The target is a DUF4276 family protein from Chloroflexota: MKQAYLITEGVSDQEILKTVITPHLLSRVDFVAGAGRYSAQSLARSILATEQVPVALVLDADTVVATAVREQFDLLKTSLHQASPGGQFEIFLAEPEIEVLLIQDWDFIKHLAGRDEFSPLEVEFAQLHPKKFLLSLLEHEPYPVVLRNLLKQISPKTVEIIQKHPLVNGLNTFLLSTITQSAYRPIGQMAGVHLHTM

The starting design is a 79-residue minibinder: MSRAEHLINFAYFAAKEVAEADEDSEEAKDLADFAVRFLEEALELEGVSEGVRASLARVRDFVSRHPHRGLEELRRLLS

Co-folded model of the target and the binder:
Amino acid sequence: MKQAYLITEGVSDQEILKTVITPHLLSRVDFVAGAGRYSAQSLARSILATEQVPVALVLDADTVVATAVREQFDLLKTSLHQASPGGQFEIFLAEPEIEVLLIQDWDFIKHLAGRDEFSPLEVEFAQLHPKKFLLSLLEHEPYPVVLRNLLKQISPKTVEIIQKHPLVNGLNTFLLSTITQSAYRPIGQMAGVHLHTM
Amino acid sequence: MSRAEHLINFAYFAAKEVAEADEDSEEAKDLADFAVRFLEEALELEGVSEGVRASLARVRDFVSRHPHRGLEELRRLLS
Repeated sequence: MKQAYLITEGVSDQEILKTVITPHLLSRVDFVAGAGRYSAQSLARSILATEQVPVALVLDADTVVATAVREQFDLLKTSLHQASPGGQFEIFLAEPEIEVLLIQDWDFIKHLAGRDEFSPLEVEFAQLHPKKFLLSLLEHEPYPVVLRNLLKQISPKTVEIIQKHPLVNGLNTFLLSTITQSAYRPIGQMAGVHLHTM
Repeated sequence: MSRAEHLINFAYFAAKEVAEADEDSEEAKDLADFAVRFLEEALELEGVSEGVRASLARVRDFVSRHPHRGLEELRRLLS
């Protein structure tokens, strides 16, 4: 039995997150990909309304403007709360997009590119448009191919650096709390225990 | 790929998004600014031939004035 859902906009987002989340969490989390932002939000609302399982919703903010990010977060929080007033969920907005996680270790990026240096302008572009930066840098293959080849080269050291990012740290913290909470059973539930599901 | 080609390629990808976006988009304005800034950085490089430098300057000026029409000019630099 899965102990939480992790919902993303698409499959590429999942491939990134599976690479950087604490490995022990992967077997306890059900990964569900939407077909874009609104599909992912609808899936989160549906799961919260119909199942009593915690939900992590990870979306691209598509901006780094703090007030715009906060507005998106507040609207999403209201939307998920309305679908399940007692539901347990967290919302993680990648600023500007999930690919920002892939540019946290510049030694790794230099190795991938075969380059010794990046100018301040190139670094700024990477931070504001990380997917376009990676596509511009790493070949003109379709994005899923570029991403798969990039993820194959990520070392444990690079993963540790990425895990310090607030989105990943927060996601790991939330998912760990759901596992700890799921191991605790309120007194009122003992009458319906099904040990064969363990 | 040379340093100039990298910078022109970054400008190209930024301009491609601008060409596809609404003119009033904040993202399009930001990407158009990046396209110009990448070309300006390329203009400052050593070892760029006089002919390439003249082409870079012309394209930088065009993209600055006509960001939504800059993609074709940038494509010519890459060809």

The site is a largely helical stretch of the target, where hydrophobic Leu121, Phe125, Leu128 and Phe133 lie among charged Arg115, Glu122, Glu124 and Lys132. The binder faces it with helices 1 and 2. Residues numbered above 100 belong to the target, and all others to the binder. Every structure and outcome here is a computed prediction, with no binding measurement behind it.

## Trial 1: Leu31 and Glu41

Problem: The starting design is our incumbent, the best so far. What happens on changing leucine 31 to valine and glutamate 41 to aspartate, both in helix 2?

Solution: Predicted binding is greatly reduced. Val31 keeps Leu31's contacts with target His129 and Lys132 but loses Phe125. Asp41 gives up Glu41's hydrogen bond to Ser119 and most of its contact with Leu121. Both side chains seem too short, though their costs cannot be separated.

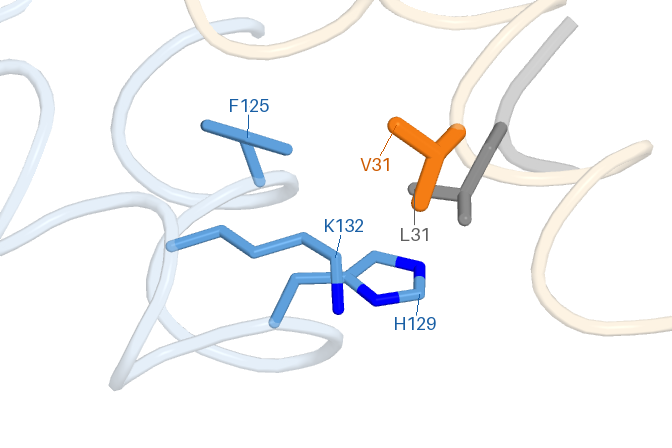
Leucine 31 to valine, with the old side chain gray, the new one orange, and target Phe125, His129 and Lys132 blue. The close-ups each come from a single predicted structure, whose polar contacts are dashed; the text follows the consensus of the predictions, so the two can differ.

## Trial 2: Asn9 and Phe10

Problem: In helix 1, what follows from asparagine 9 to tyrosine with phenylalanine 10 to glutamate?

Solution: Predicted binding is about unchanged, and the incumbent stays. Tyr9 loses Asn9's hydrogen bond to the backbone of target Ser136. Phe10 lies against Glu122, Phe125, Phe133 and Ser136; Glu10 keeps only the like-charged Glu122 but forms a salt bridge with Arg115. That bridge may offset the losses.

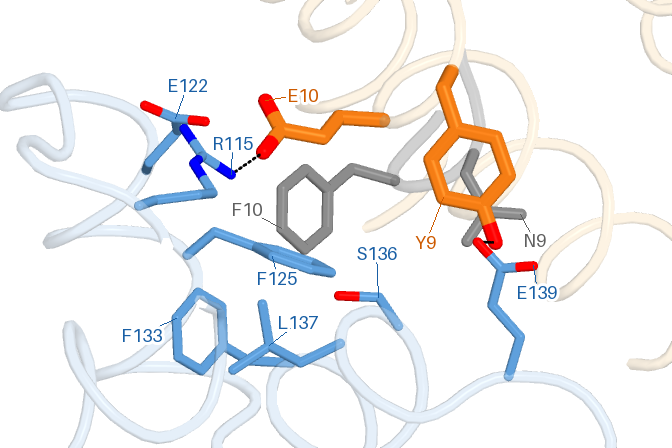
Asparagine 9 to tyrosine and phenylalanine 10 to glutamate, near target Arg115, Glu122, Phe125 and Ser136.

## Trial 3: Asn9

Problem: What about asparagine 9 to threonine alone?

Solution: Expected affinity stays much the same, and the change is not kept. Thr9 only grazes target Ser136 and Glu139, so the lost backbone hydrogen bond appears dispensable.

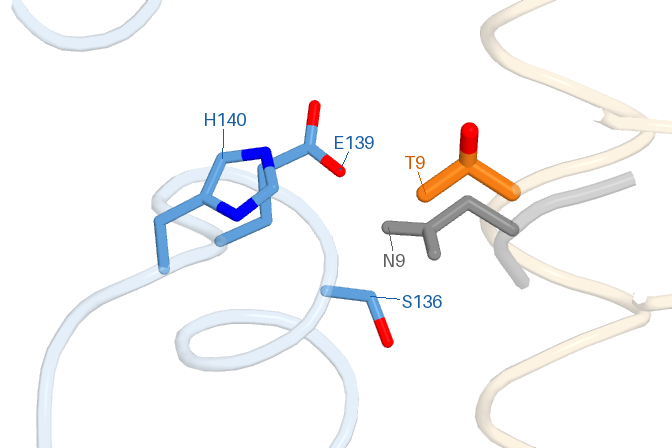
Asparagine 9 to threonine, beside target Ser136, Glu139 and His140.

## Trial 4: Phe13

Problem: How does phenylalanine 13 to leucine, in helix 1, fare?

Solution: This change is expected to reduce affinity. Both side chains rest on target Ser136, so the contacts offer no clear explanation. A broad ring may cover this surface better than a branched chain.

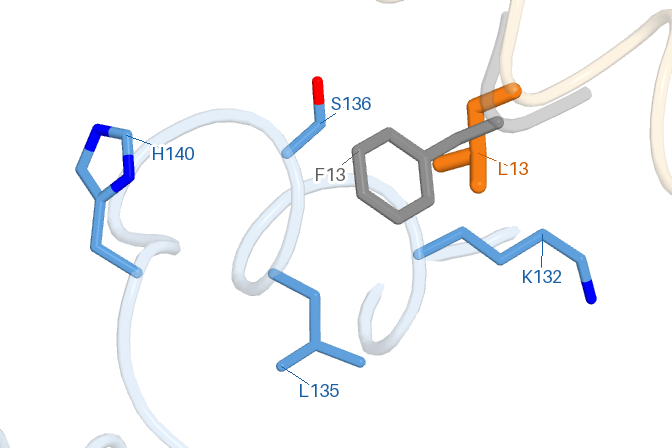
Phenylalanine 13 to leucine, with target Lys132, Leu135 and Ser136.

## Trial 5: Ile8

Problem: Does changing isoleucine 8 to valine in helix 1 matter?

Solution: Predicted binding is essentially unchanged, so Ile8 remains. Neither residue touches the target steadily. Binder Tyr12 gains a contact with target His140, without evident benefit.

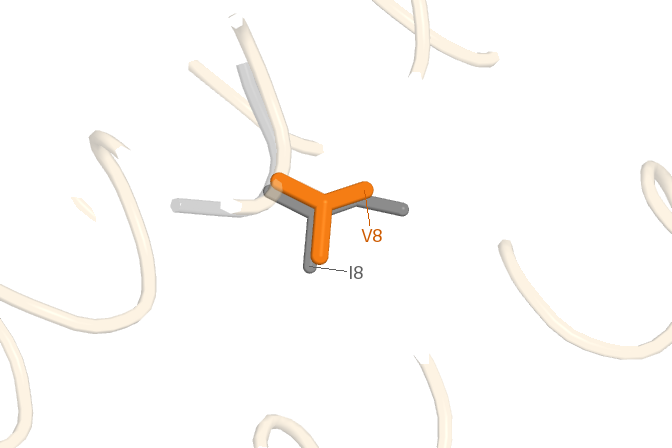
Isoleucine 8 to valine, with no target residue close enough to draw.

## Trial 6: His6 and Phe34

Problem: Suppose we change histidine 6 to tyrosine in helix 1 and phenylalanine 34 to asparagine in helix 2?

Solution: Predicted binding is sharply reduced, and the binder cannot be placed reliably. In the incumbent, His6 only brushes target Arg115, while Phe34 nestles among Leu121, Glu124, Phe125, Leu128 and His129. Small, polar asparagine probably cannot fill that space, although neither change is isolated here.

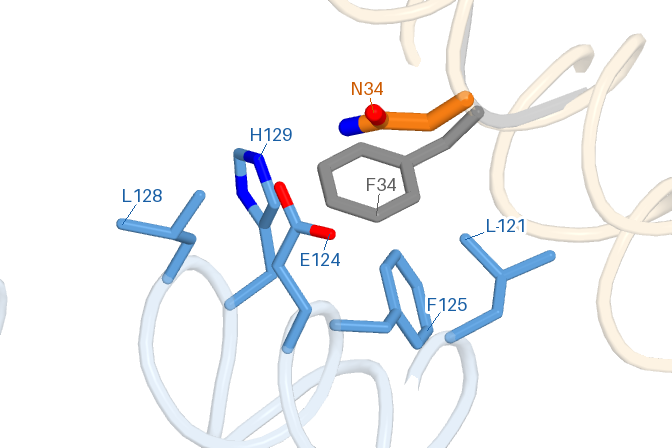
Phenylalanine 34 to asparagine, laid onto the earlier pose near target Leu121, Phe125 and Leu128.

## Trial 7: Glu41

Problem: What do you expect from glutamate 41 to leucine?

Solution: Modelled affinity holds about level, and the incumbent stands. Leu41 cannot hydrogen-bond to target Ser119 but still leans on Leu121. The bond therefore seems optional, at least when the packing survives.

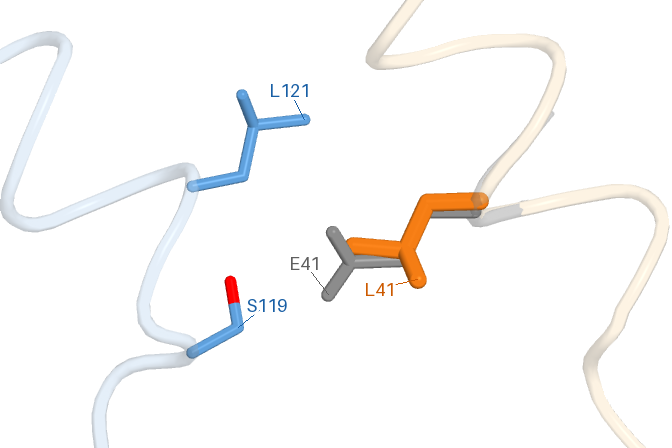
Glutamate 41 to leucine, beside target Ser119 and Leu121.

## Trial 8: Phe10 and Phe38

Problem: What comes of pairing phenylalanine 10 to isoleucine with phenylalanine 38 to tryptophan, the latter in helix 2?

Solution: The pair is expected to reduce affinity greatly, and no dependable complex emerges. Both original rings touch target Glu122 and Phe125, and Phe38 also meets Leu121. Tryptophan may crowd this patch, isoleucine may fit it poorly, or both.

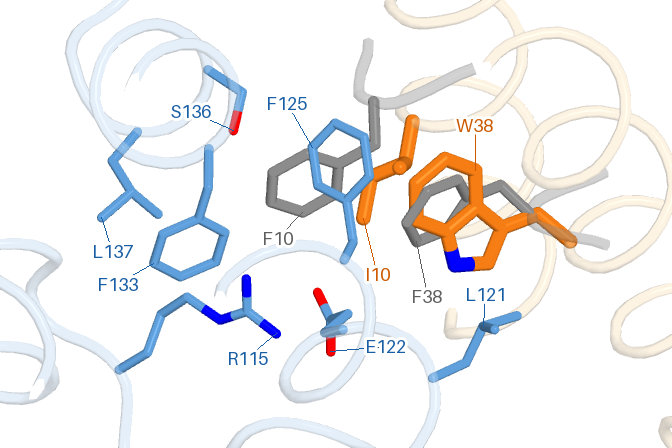
Phenylalanine 10 to isoleucine and phenylalanine 38 to tryptophan, around target Leu121, Glu122, Phe125 and Phe133.

## Trial 9: Phe38

Problem: And phenylalanine 38 to histidine by itself?

Solution: Predicted binding is greatly reduced, with the binder's placement uncertain. Histidine is aromatic but smaller and more polar, which plausibly makes it a poor partner for target Leu121 and Phe125. This time the loss traces to position 38 alone.

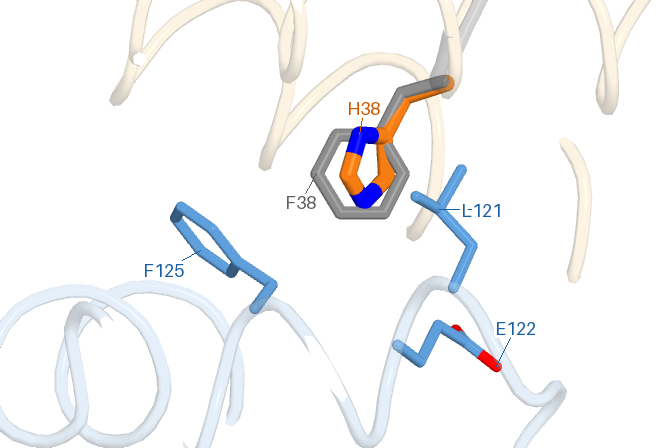
Phenylalanine 38 to histidine, overlaid on the earlier pose with target Leu121, Glu122 and Phe125.

## Trial 10: Phe13 and Phe38

Problem: How does phenylalanine 13 to leucine combine with phenylalanine 38 to methionine?

Solution: Expected affinity falls steeply, and no trustworthy pose remains. The loss exceeds that from Leu13 alone, suggesting that Met38 adds harm. A flexible hydrophobic chain may be no substitute for a flat ring against target Leu121 and Phe125.

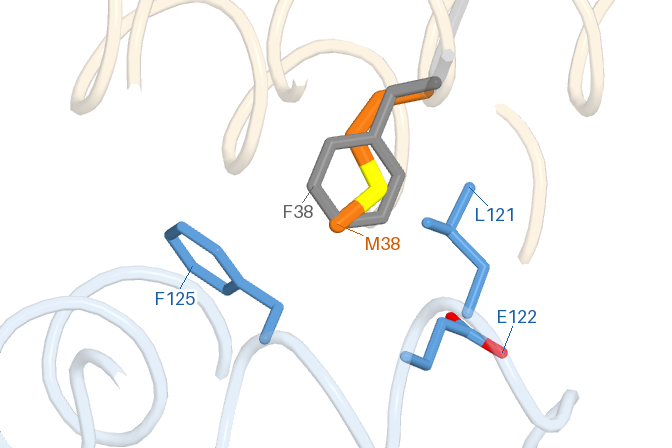
Phenylalanine 38 to methionine, with target Leu121, Glu122 and Phe125.

## Trial 11: Glu17 and Arg37

Problem: What if we change glutamate 17 to glutamine in helix 1 and arginine 37 to tyrosine in helix 2?

Solution: Predicted binding is severely reduced, and the new contacts cannot be read with confidence. In the incumbent, Glu17 forms a salt bridge with target Lys132, and Arg37 with Glu124. Neutral replacements can form neither bridge, a likely cause, though the pair does not tell us which matters more.

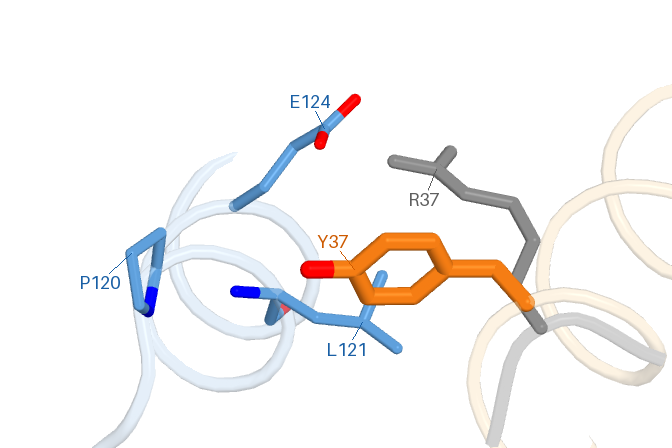
Arginine 37 to tyrosine, placed on the earlier pose near target Pro120, Leu121 and Glu124.

## Trial 12: Arg37

Problem: What does arginine 37 to lysine do?

Solution: It is expected to reduce affinity. Lys37 still touches target Leu121 but loses the bridge to Glu124, despite its positive charge. Arginine's longer reach and forked tip probably suit that gap. New contacts from Phe10 to Leu137 and Phe13 to Leu135 do not make up the difference.

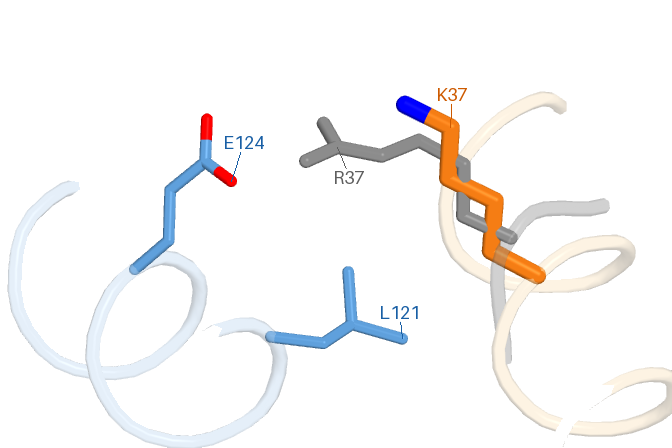
Arginine 37 to lysine, beside target Leu121 and Glu124.

## Trial 13: Ala4

Problem: What is the effect of alanine 4 to lysine in helix 1?

Solution: Predicted binding is reduced. Neither residue contacts the target steadily, so the cause is presumably indirect. Binder Arg3 loses its salt bridge with target Glu122 while helix 1 gains contacts with Leu135 and Leu137, a mixed picture that leaves the reason unclear.

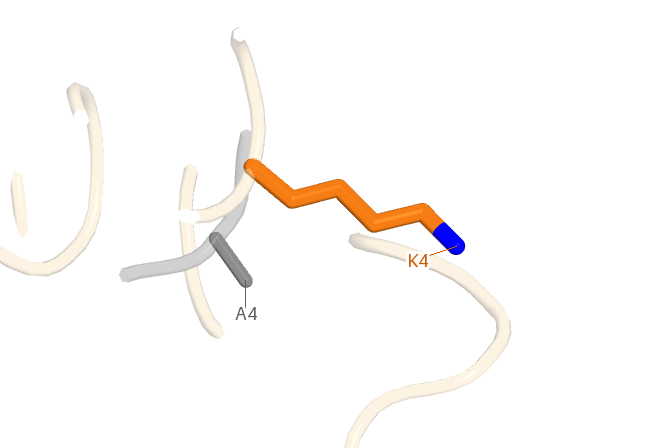
Alanine 4 to lysine, with no target residue near enough to show.

## Trial 14: Arg37

Problem: How does arginine 37 to tyrosine behave alone?

Solution: Computed affinity is greatly reduced. Tyr37 keeps contact with target Leu121 but lacks the bridge to Glu124. Elsewhere, Arg3 loses its bridge to Glu122 and Phe34 its contact with His129, although His6 and Asn9 gain contacts. Lysine and tyrosine both forfeit the Glu124 bridge; lysine may cost less because it retains the charge.

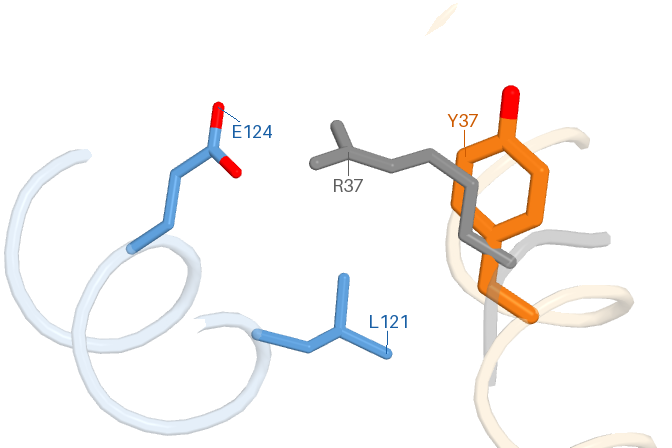
Arginine 37 to tyrosine, with target Leu121 and Glu124.

## Trial 15: Arg3

Problem: Near the start of helix 1, what follows from arginine 3 to methionine?

Solution: Predicted binding is improved, and this design becomes the incumbent. Arg3 forms a salt bridge with target Glu122 but also sits near positive Arg115. Neutral Met3 rests against Glu117 instead, and Phe13 gains contacts with Lys132 and Leu135. Less repulsion and more packing may outweigh the lost bridge.

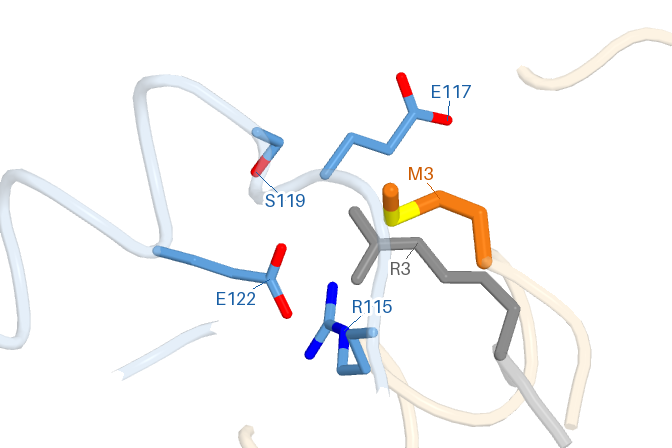
Arginine 3 to methionine, near target Arg115, Glu117 and Glu122.

## Trial 16: Leu31 and Phe34

Problem: With Met3 in place, what about leucine 31 to phenylalanine plus phenylalanine 34 to tyrosine?

Solution: Predicted binding is roughly unchanged, and neither change is kept. Phe31 meets the same target residues as Leu31. Tyr34 gains a hydrogen bond to Glu124 but loses Leu128, and binder Glu27 loses a salt bridge with Lys132. These larger side chains seem tolerated because most packing survives.

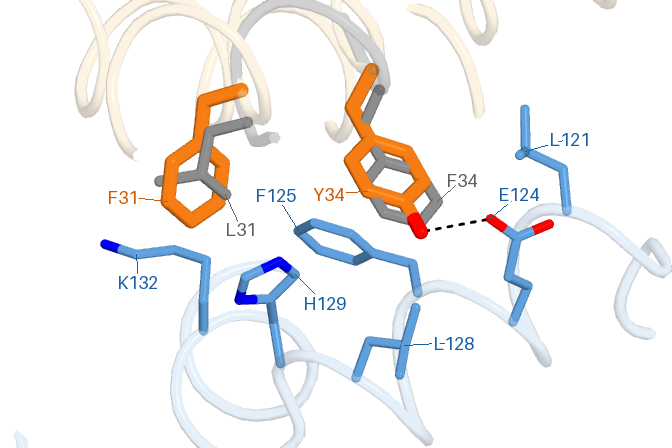
Leucine 31 to phenylalanine and phenylalanine 34 to tyrosine, among target Glu124, Phe125, His129 and Lys132.

## Trial 17: Phe13 and Asp30

Problem: What results from phenylalanine 13 to methionine together with aspartate 30 to asparagine, the latter in helix 2?

Solution: The pair is expected to reduce affinity. Met13 keeps target Ser136 but loses Lys132 and Leu135. Asn30 retains the hydrogen bond to His129 but no longer packs against it. The result fits a preference for a ring at 13, though Asn30 may contribute.

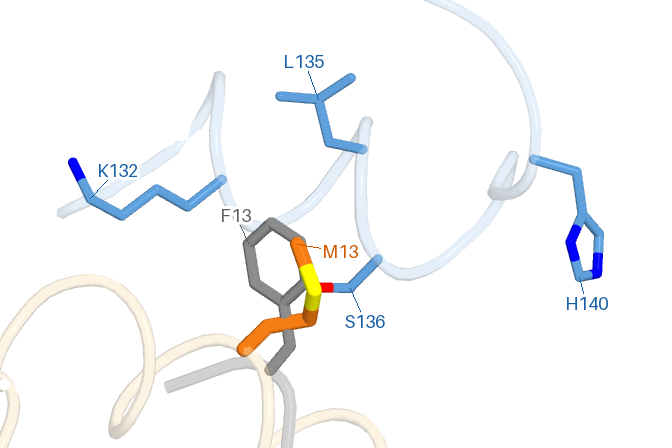
Phenylalanine 13 to methionine, beside target Lys132, Leu135 and Ser136.

## Trial 18: His6 and Gly47

Problem: How does histidine 6 to tyrosine fare alongside a loop change, glycine 47 to proline?

Solution: Together they are expected to enhance affinity, and both are kept. Tyr6 lies against target Arg115, as His6 does in the Met3 design. Position 47 has no steady target contact before or after, and Glu41 loses its hydrogen bond to Ser119. These contacts do not explain the gain. Tyrosine may suit arginine's flat, charged tip, or proline may stiffen the loop, but neither can be credited alone.

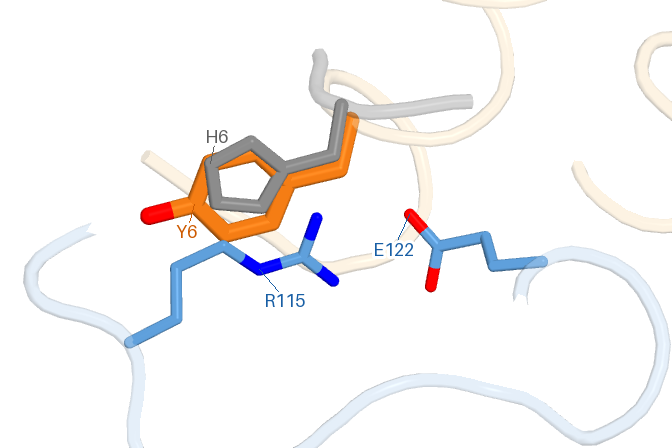
Histidine 6 to tyrosine, near target Arg115 and Glu122.

## The resulting design

The best design carries Met3, Tyr6 and Pro47, and its predicted binding is greatly improved over the start, with a confidently modelled interface.

Its sequence is: MSMAEYLINFAYFAAKEVAEADEDSEEAKDLADFAVRFLEEALELEPVSEGVRASLARVRDFVSRHPHRGLEELRRLLS

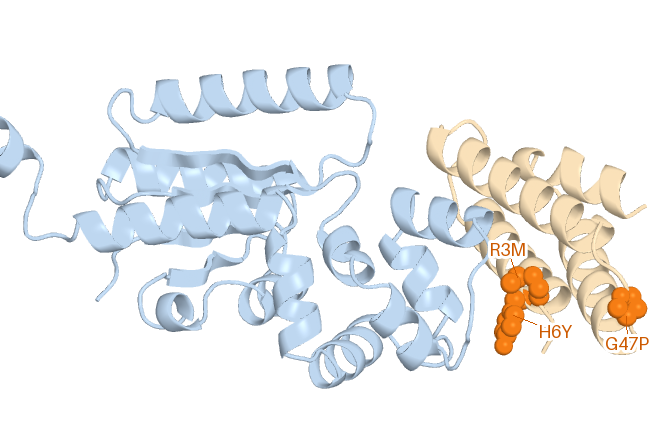
The final complex, with the target pale blue, the binder pale orange and side chains that differ from the start as orange spheres.

## What does this target want?

The predictions favor large hydrophobic side chains from helix 2 over target Leu121 and Phe125. Phenylalanine is preferred at binder position 38, where every variant tried fares badly. Paired changes suggest an aromatic ring at 34 and leucine or phenylalanine at 31, and argue against smaller residues at either.

Around that patch, they favor arginine at 37 reaching target Glu124, over lysine or tyrosine, and phenylalanine at 13 against Lys132, Leu135 and Ser136. Glu17 and Glu27 pair with Lys132, and Asp30 with His129, though none is tested alone. Phe10 packs broadly, yet glutamate is tolerated there alongside Tyr9.

Near target Arg115, the predictions favor methionine over arginine at 3, disfavor lysine at 4, and support Tyr6 in combination with Pro47. Positions 8, 9 and 41 allow some latitude, and the hydrogen bonds to Ser119 and the Ser136 backbone appear expendable.